# Side-chain replacements in a minibinder against Veg

The target was the Veg protein from Bacillota.

Target sequence: MKRSEALTAIRNEVEEIIGKKVQLKADKGRKRIVTREGYIESTFPNLFTVRVTNDFDENLTVSYTYSDVLTSTVQIKVVS

Starting minibinder, 73 residues: MSEFEREKEEFGLEIGRYAIFLLRLYHRTGSRKVFRAHQRLLDILKEVVGDISPEELEEYKRQVEEVMRRVLQ

The two are predicted to dock like this:
Amino acid sequence: MKRSEALTAIRNEVEEIIGKKVQLKADKGRKRIVTREGYIESTFPNLFTVRVTNDFDENLTVSYTYSDVLTSTVQIKVVS
Amino acid sequence: MSEFEREKEEFGLEIGRYAIFLLRLYHRTGSRKVFRAHQRLLDILKEVVGDISPEELEEYKRQVEEVMRRVLQ
Repeated sequence: MKRSEALTAIRNEVEEIIGKKVQLKADKGRKRIVTREGYIESTFPNLFTVRVTNDFDENLTVSYTYSDVLTSTVQIKVVS
Repeated sequence: MSEFEREKEEFGLEIGRYAIFLLRLYHRTGSRKVFRAHQRLLDILKEVVGDISPEELEEYKRQVEEVMRRVLQ
């Protein structure tokens, strides 16, 4: 499968879960895994956003790229 | 697709590339200024992908240029 086709497939999967609660595990390097929970908020051609529910800040939004998902730098699990 | 719709699409991709660049810069530096610029670009991108006029598109182009100028200086 071409990289571009894999990225498109990931975008389609993320689009299908807009508004759903997700857990994101992000590899920050040096064996640090940061876990966040939130809702898939918006998708754009090259990135998507998550509204984080576990932070106490003013409706914090975090961004990830589809490449981050492809490389498993971030792993997404729908939580229901 | 009209020329205006194509211009909107191309500009949206450009904003996305800048936003990804700033996000990565933020992760390297921890700069609040960089994070705020990244968030501002996301706000603009949300507008640009929506139903906007050619005049609004030109104004958003100026705003993106200003965001990038300020954050990189």

All structures and outcomes here were computed rather than measured, with each effect reflecting how a model judged a predicted interface.

## Trial 1: R24Y and H27N

The first trial paired R24Y with H27N, and the result was a large predicted loss. On the binder's first helix, Arg24 had grazed the target's Thr65 and Asp68, and His27 its Lys28. The variant could not be placed reliably, and neither replacement could be blamed alone. The starting design remained the parent sequence, the best so far and the basis for the next trial.

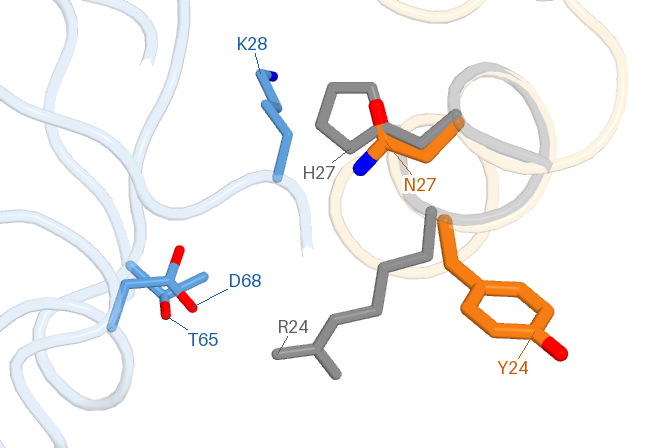
R24Y and H27N overlaid on the earlier pose, with old side chains gray, new ones orange, and target Lys28, Thr65 and Asp68 blue. In every panel, a dashed line is a polar contact in that particular model; the text counts only contacts that most of the models share.

## Trial 2: R17Q

R17Q, on the same helix, was predicted to be harmless. Arginine and glutamine both just brushed the target's Asn46, which suggested that little depended on this charge. The replacement was not kept.

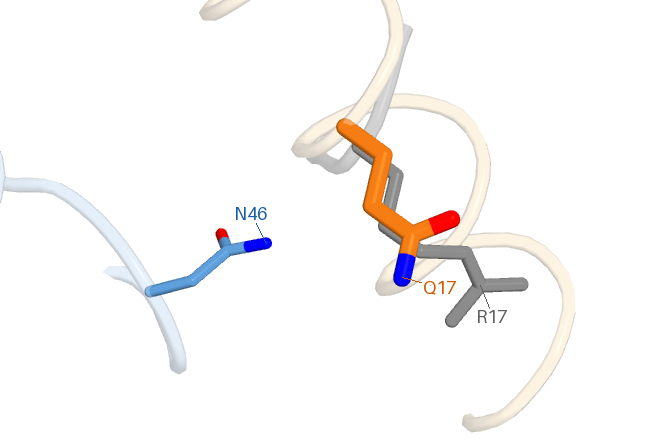
R17Q beside target Asn46.

## Trial 3: F35Y and L42E

Over on the second helix, F35Y and L42E together were predicted to be very harmful. The binder's Phe35 had lightly touched target Leu60 and Thr61, and its Leu42 had skimmed target Leu47, Thr49 and Ser63. No dependable complex emerged afterward. A charge beside the nonpolar Leu47 was a plausible cause, though this trial could not separate the replacements.

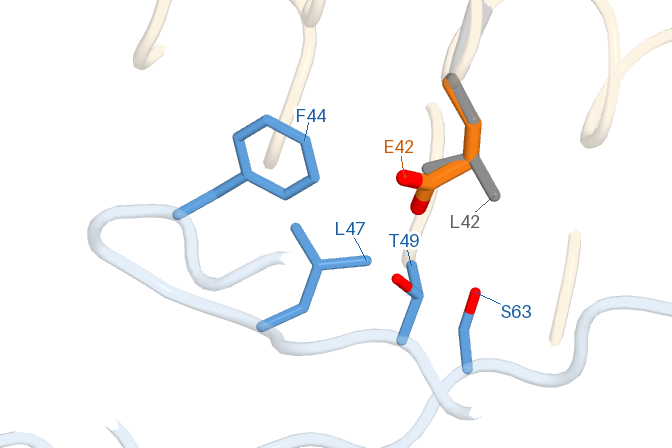
L42E overlaid on the earlier pose, near target Phe44, Leu47, Thr49 and Ser63.

## Trial 4: F35Y and V49L

F35Y came back with V49L, and this pair gave a predicted gain. Tyrosine added a hydroxyl to the ring, and the binder's Tyr35 hydrogen-bonded to the backbone of target Thr61. Farther along the helix, Val49 had rested against target Phe44, whereas Leu49 only grazed Phe44 and Pro45. The binder's Leu42 also settled against target Phe44 and Leu47, and its Lys46 traded a salt bridge with Glu41 for a hydrogen bond to Ser42.

Neither replacement could take sole credit, and both entered the parent sequence. Looking back, L42E became the likelier culprit in the previous trial.

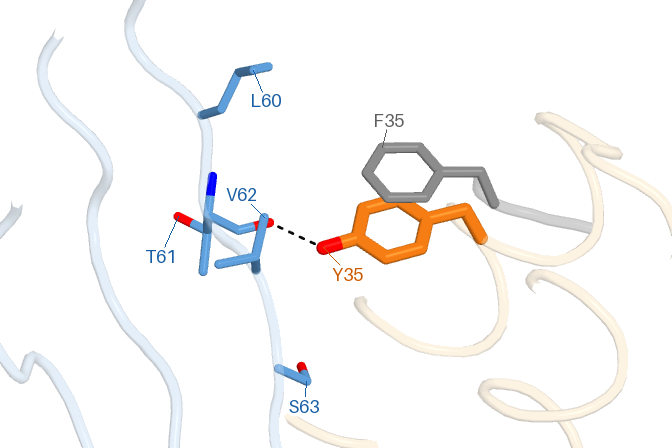
F35Y with target Leu60, Thr61, Val62 and Ser63.

## Trial 5: L42V

Next came L42V, and with it a large predicted loss. The binder's leucine had spanned target Phe44 and Leu47, but valine, one carbon smaller, kept only Phe44. The hydrogen bond from binder Lys46 to target Ser42 went too. Apparently this position needed reach as well as nonpolar character, so leucine stayed.

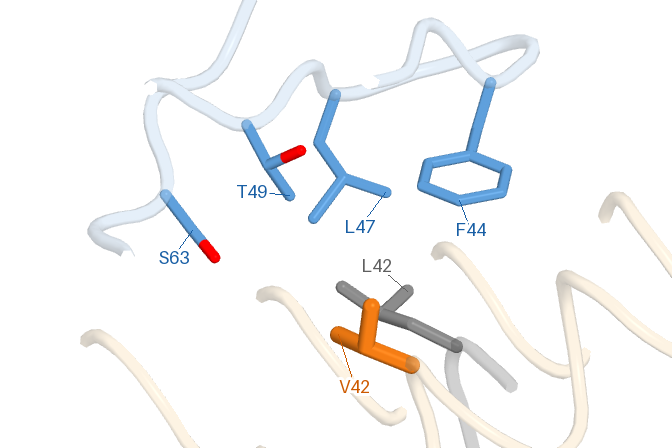
L42V with target Phe44, Leu47, Thr49 and Ser63.

## Trial 6: G16D and L45Y

G16D and L45Y, one on each helix, were predicted to do great harm. The binder's Gly16 had made no lasting contact, while its Leu45 had leaned on target Phe44. The variant's placement was uncertain. Either added charge or added bulk might have disturbed the fit, and both replacements were dropped.

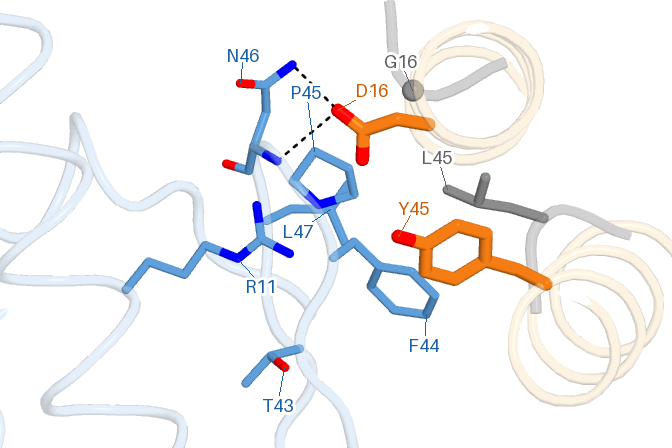
G16D and L45Y near target Phe44, Pro45, Asn46 and Leu47.

## Trial 7: A19I

Back on the first helix, A19I was predicted to be helpful. Alanine had made no consistent contact, but isoleucine reached the target's Leu47, probably filling a nonpolar gap.

The binder also shifted. Its Leu13 moved from target Pro45 to Asn46, adding a hydrogen bond through its own backbone, and its Ile20 met target Ser63. Meanwhile, binder Leu42 and Lys46 let go of target Leu47 and Ser42, respectively. The benefit may have reflected this whole rearrangement. A19I joined the parent sequence.

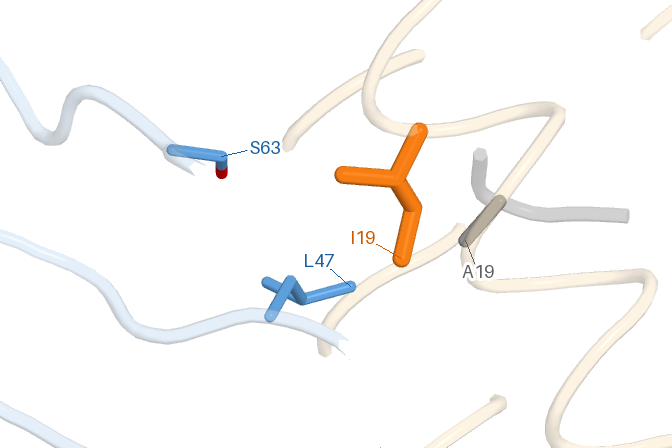
A19I with target Leu47 and Ser63.

## Trial 8: I19L

At that same position, I19L produced a large predicted loss. Isoleucine had nestled against target Leu47, whereas leucine left the binder without a credible placement. Since the two are isomers, the likely issue was shape, with isoleucine's branch near the backbone suiting the space better. Ile19 stayed.

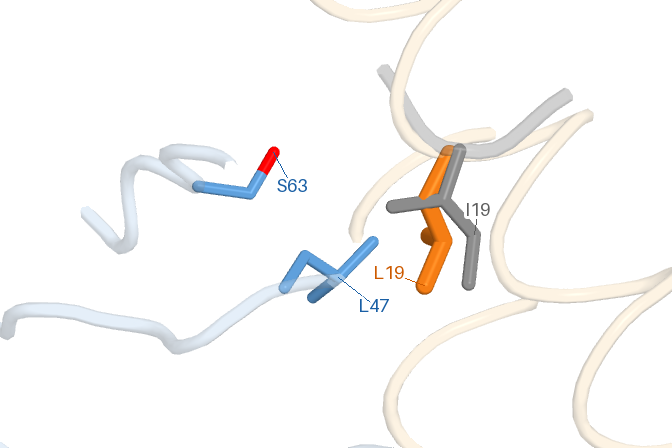
I19L with target Leu47 and Ser63.

## Trial 9: G16E

G16E was predicted to be harmful. Glycine had by now come into faint contact with target Asn46 and Leu47. Glutamate pressed against both, and Pro45 too, and formed hydrogen bonds with Asn46, including to its backbone. In exchange, binder Leu13 lost its hold on Asn46, and binder Ile20 left target Ser63. The new contacts seemed to be worth less than those they displaced, and glycine was retained.

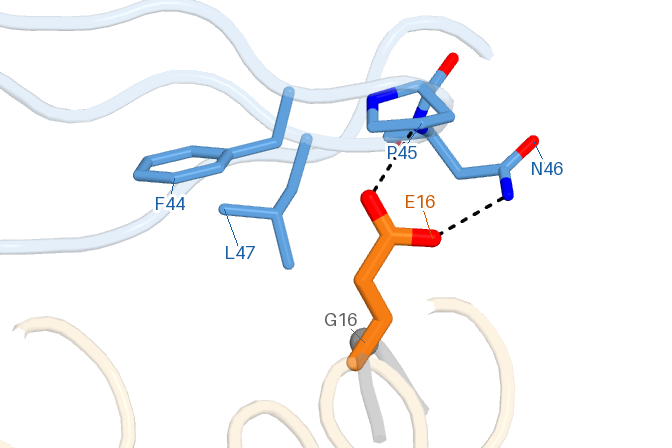
G16E with target Phe44, Pro45, Asn46 and Leu47.

## Trial 10: Y26I

Y26I, later in the first helix, brought a steep predicted loss and was discarded. Tyrosine had only skimmed the target's Leu60, yet with isoleucine the model found no convincing complex. So slight a contact did not explain the result.

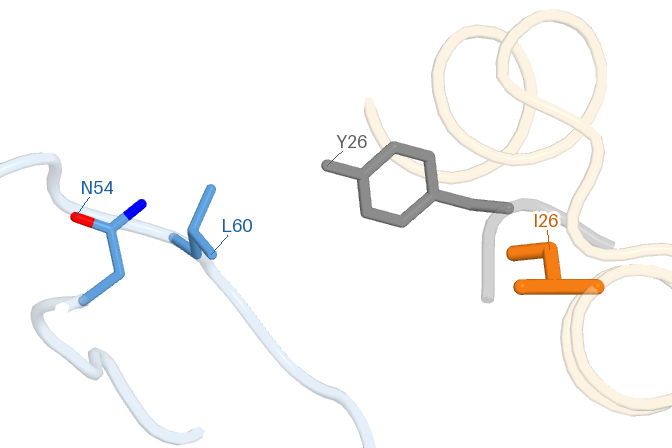
Y26I with target Asn54 and Leu60.

## Trial 11: L45K

For L45K, the prediction was severe harm. The binder's leucine had lain against the ring of target Phe44, and the lysine variant had no trustworthy placement. A charged group was presumably a poor cover for that aromatic surface. The parent sequence stood.

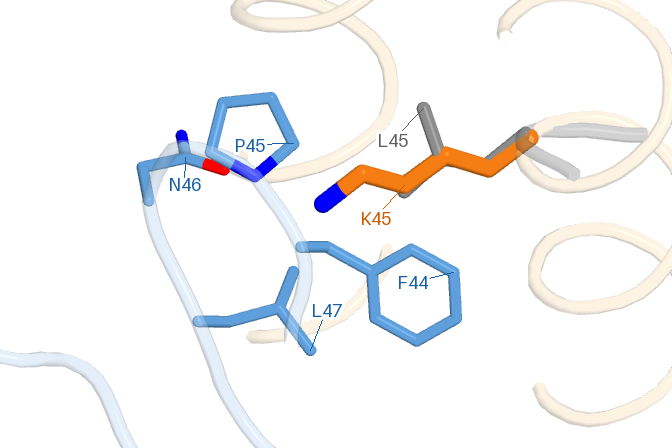
L45K overlaid on the earlier pose, near target Phe44, Pro45, Asn46 and Leu47.

## Trial 12: L42A

L42A led to a large predicted loss. In the parent sequence, Leu42 now bridged target Phe44 and Thr49, and with alanine the arrangement became uncertain. As with valine, the side chain was probably too short, and it was rejected.

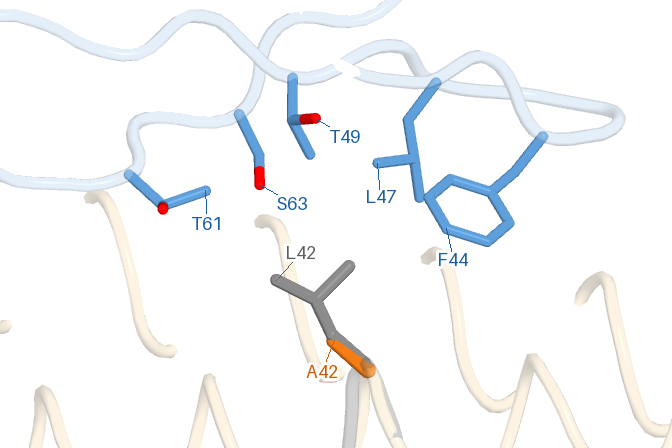
L42A overlaid on the earlier pose, near target Phe44, Leu47 and Thr49.

## Trial 13: L23Y

L23Y, on the first helix, led to a large predicted gain. Leucine and tyrosine had the same partners, Val62 and Ser63 on a target strand, while binder Ile20 picked up a contact with target Leu47. The broad ring may have covered the strand better and helped seat the helix, although the contacts only partly explained so big an effect. Tyr23 was carried forward.

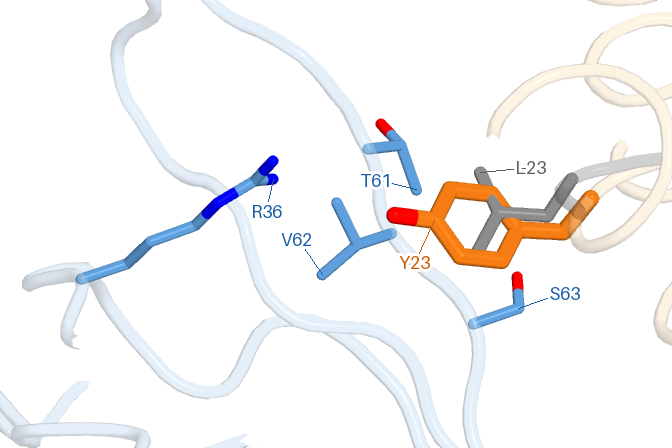
L23Y with target Arg36, Thr61, Val62 and Ser63.

## Trial 14: L42S

Made on the new parent sequence, L42S was predicted to be very harmful. Where leucine had covered target Phe44 and Thr49, the small, polar serine yielded no reliable complex. That fitted the apparent need for nonpolar reach here, and leucine remained.

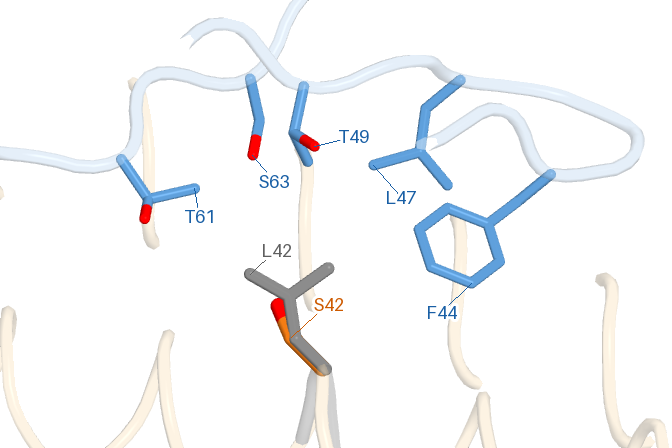
L42S overlaid on the earlier pose, near target Phe44, Leu47 and Thr49.

## Trial 15: G16F

With G16F came a heavy predicted loss. The binder's glycine had just touched target Asn46 and Leu47, and the variant could not be positioned with confidence. There was probably too little room for a ring, and the replacement was set aside.

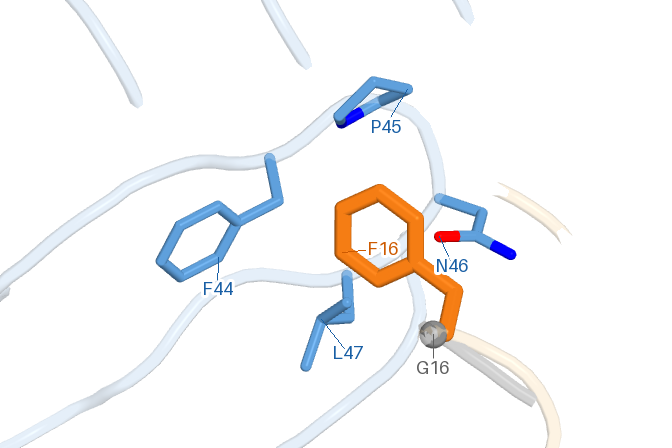
G16F overlaid on the earlier pose, near target Phe44, Pro45, Asn46 and Leu47.

## Trial 16: G16L

G16L was predicted to be strongly harmful as well, and was not kept. Glycine's close approach to target Asn46 and Leu47 gave way to an ill-defined complex. Leucine has neither ring nor charge, which pointed toward size itself.

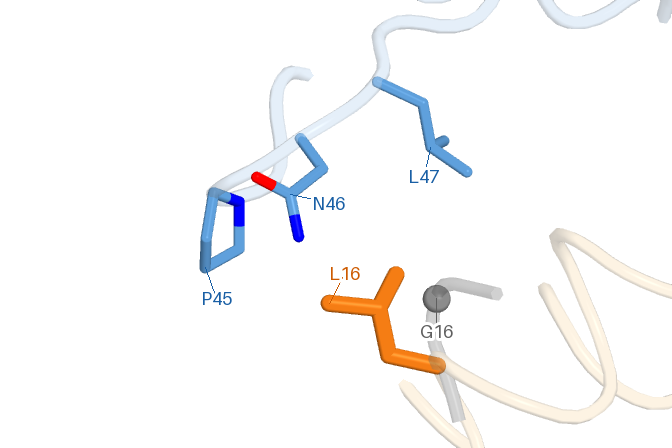
G16L with target Pro45, Asn46 and Leu47.

## Trial 17: G16Y

G16Y gave another large predicted loss. Tyrosine offered a hydroxyl where glycine had brushed target Asn46 and Leu47, but no dependable arrangement resulted. Glycine stayed, apparently because having no side chain let the helix lie close to the target.

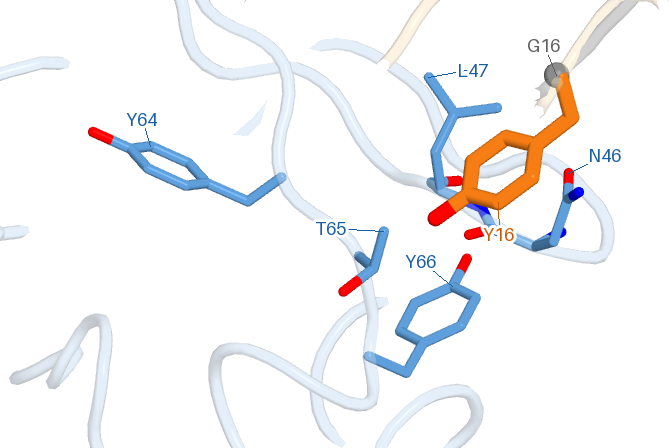
G16Y overlaid on the earlier pose, near target Asn46, Leu47, Tyr64, Thr65 and Tyr66.

## Trial 18: Y35H

On the second helix, Y35H was predicted to be very harmful. Tyrosine had rested on target Leu60 and hydrogen-bonded to the Thr61 backbone, whereas histidine merely grazed Leu60. Binder Ile19 also lost its packing against target Leu47, as did binder His38 against Thr61. Histidine can donate a hydrogen bond, but it was probably too short to do tyrosine's job, and Tyr35 was retained.

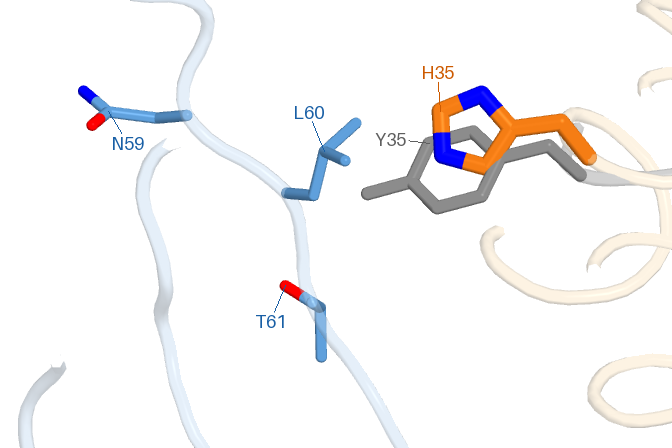
Y35H with target Asn59, Leu60 and Thr61.

## The design and its target

The best design overall carried A19I, L23Y, F35Y and V49L. It showed a large predicted gain over the start, and its interface was modelled with confidence.

Final sequence: MSEFEREKEEFGLEIGRYIIFLYRLYHRTGSRKVYRAHQRLLDILKEVLGDISPEELEEYKRQVEEVMRRVLQ

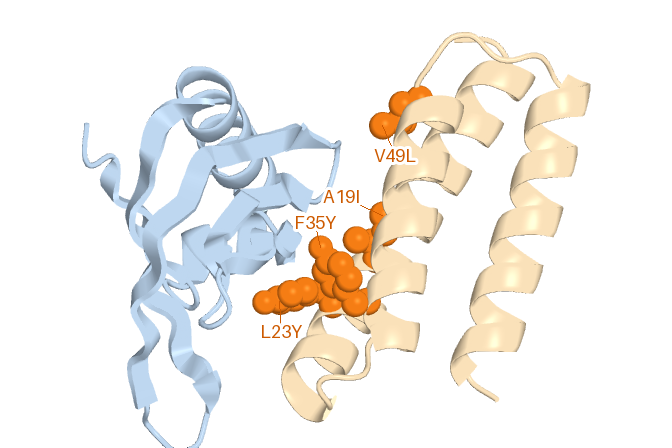
The whole final complex, with the target pale blue, the binder pale orange and side chains that differ from the start as orange spheres.

So what did Veg want from a binder? Around the target's Phe44 and Leu47, the predictions favored nonpolar side chains of the right length and shape: isoleucine at binder position 19 and leucines at 42 and 45, with glycine leaving room at 16. Along the target strand from Leu60 to Ser63, they favored tyrosines, one at binder position 23 for packing and one at 35 that also reached the backbone with a hydrogen bond.

Other binder residues supported the modelled interface, though none of them was tested alone. Leu13 held target Asn46, Ile20 lay across Leu47 and Ser63 through Thr65, and His38 hydrogen-bonded to Ser63. Binder Lys46 and Leu49 rested on target Phe44 and Pro45, and binder Arg24 and Arg32 formed salt bridges with target Asp68 and Glu58, respectively.

As for what to avoid in the binder, the predictions argued against bulk at 16, even when it added contacts, and against shorter or polar residues at 42 and lysine at 45. They also disfavored leucine at 19, isoleucine at 26 and histidine at 35. Against this target, similar chemistry often seemed insufficient without a matching shape.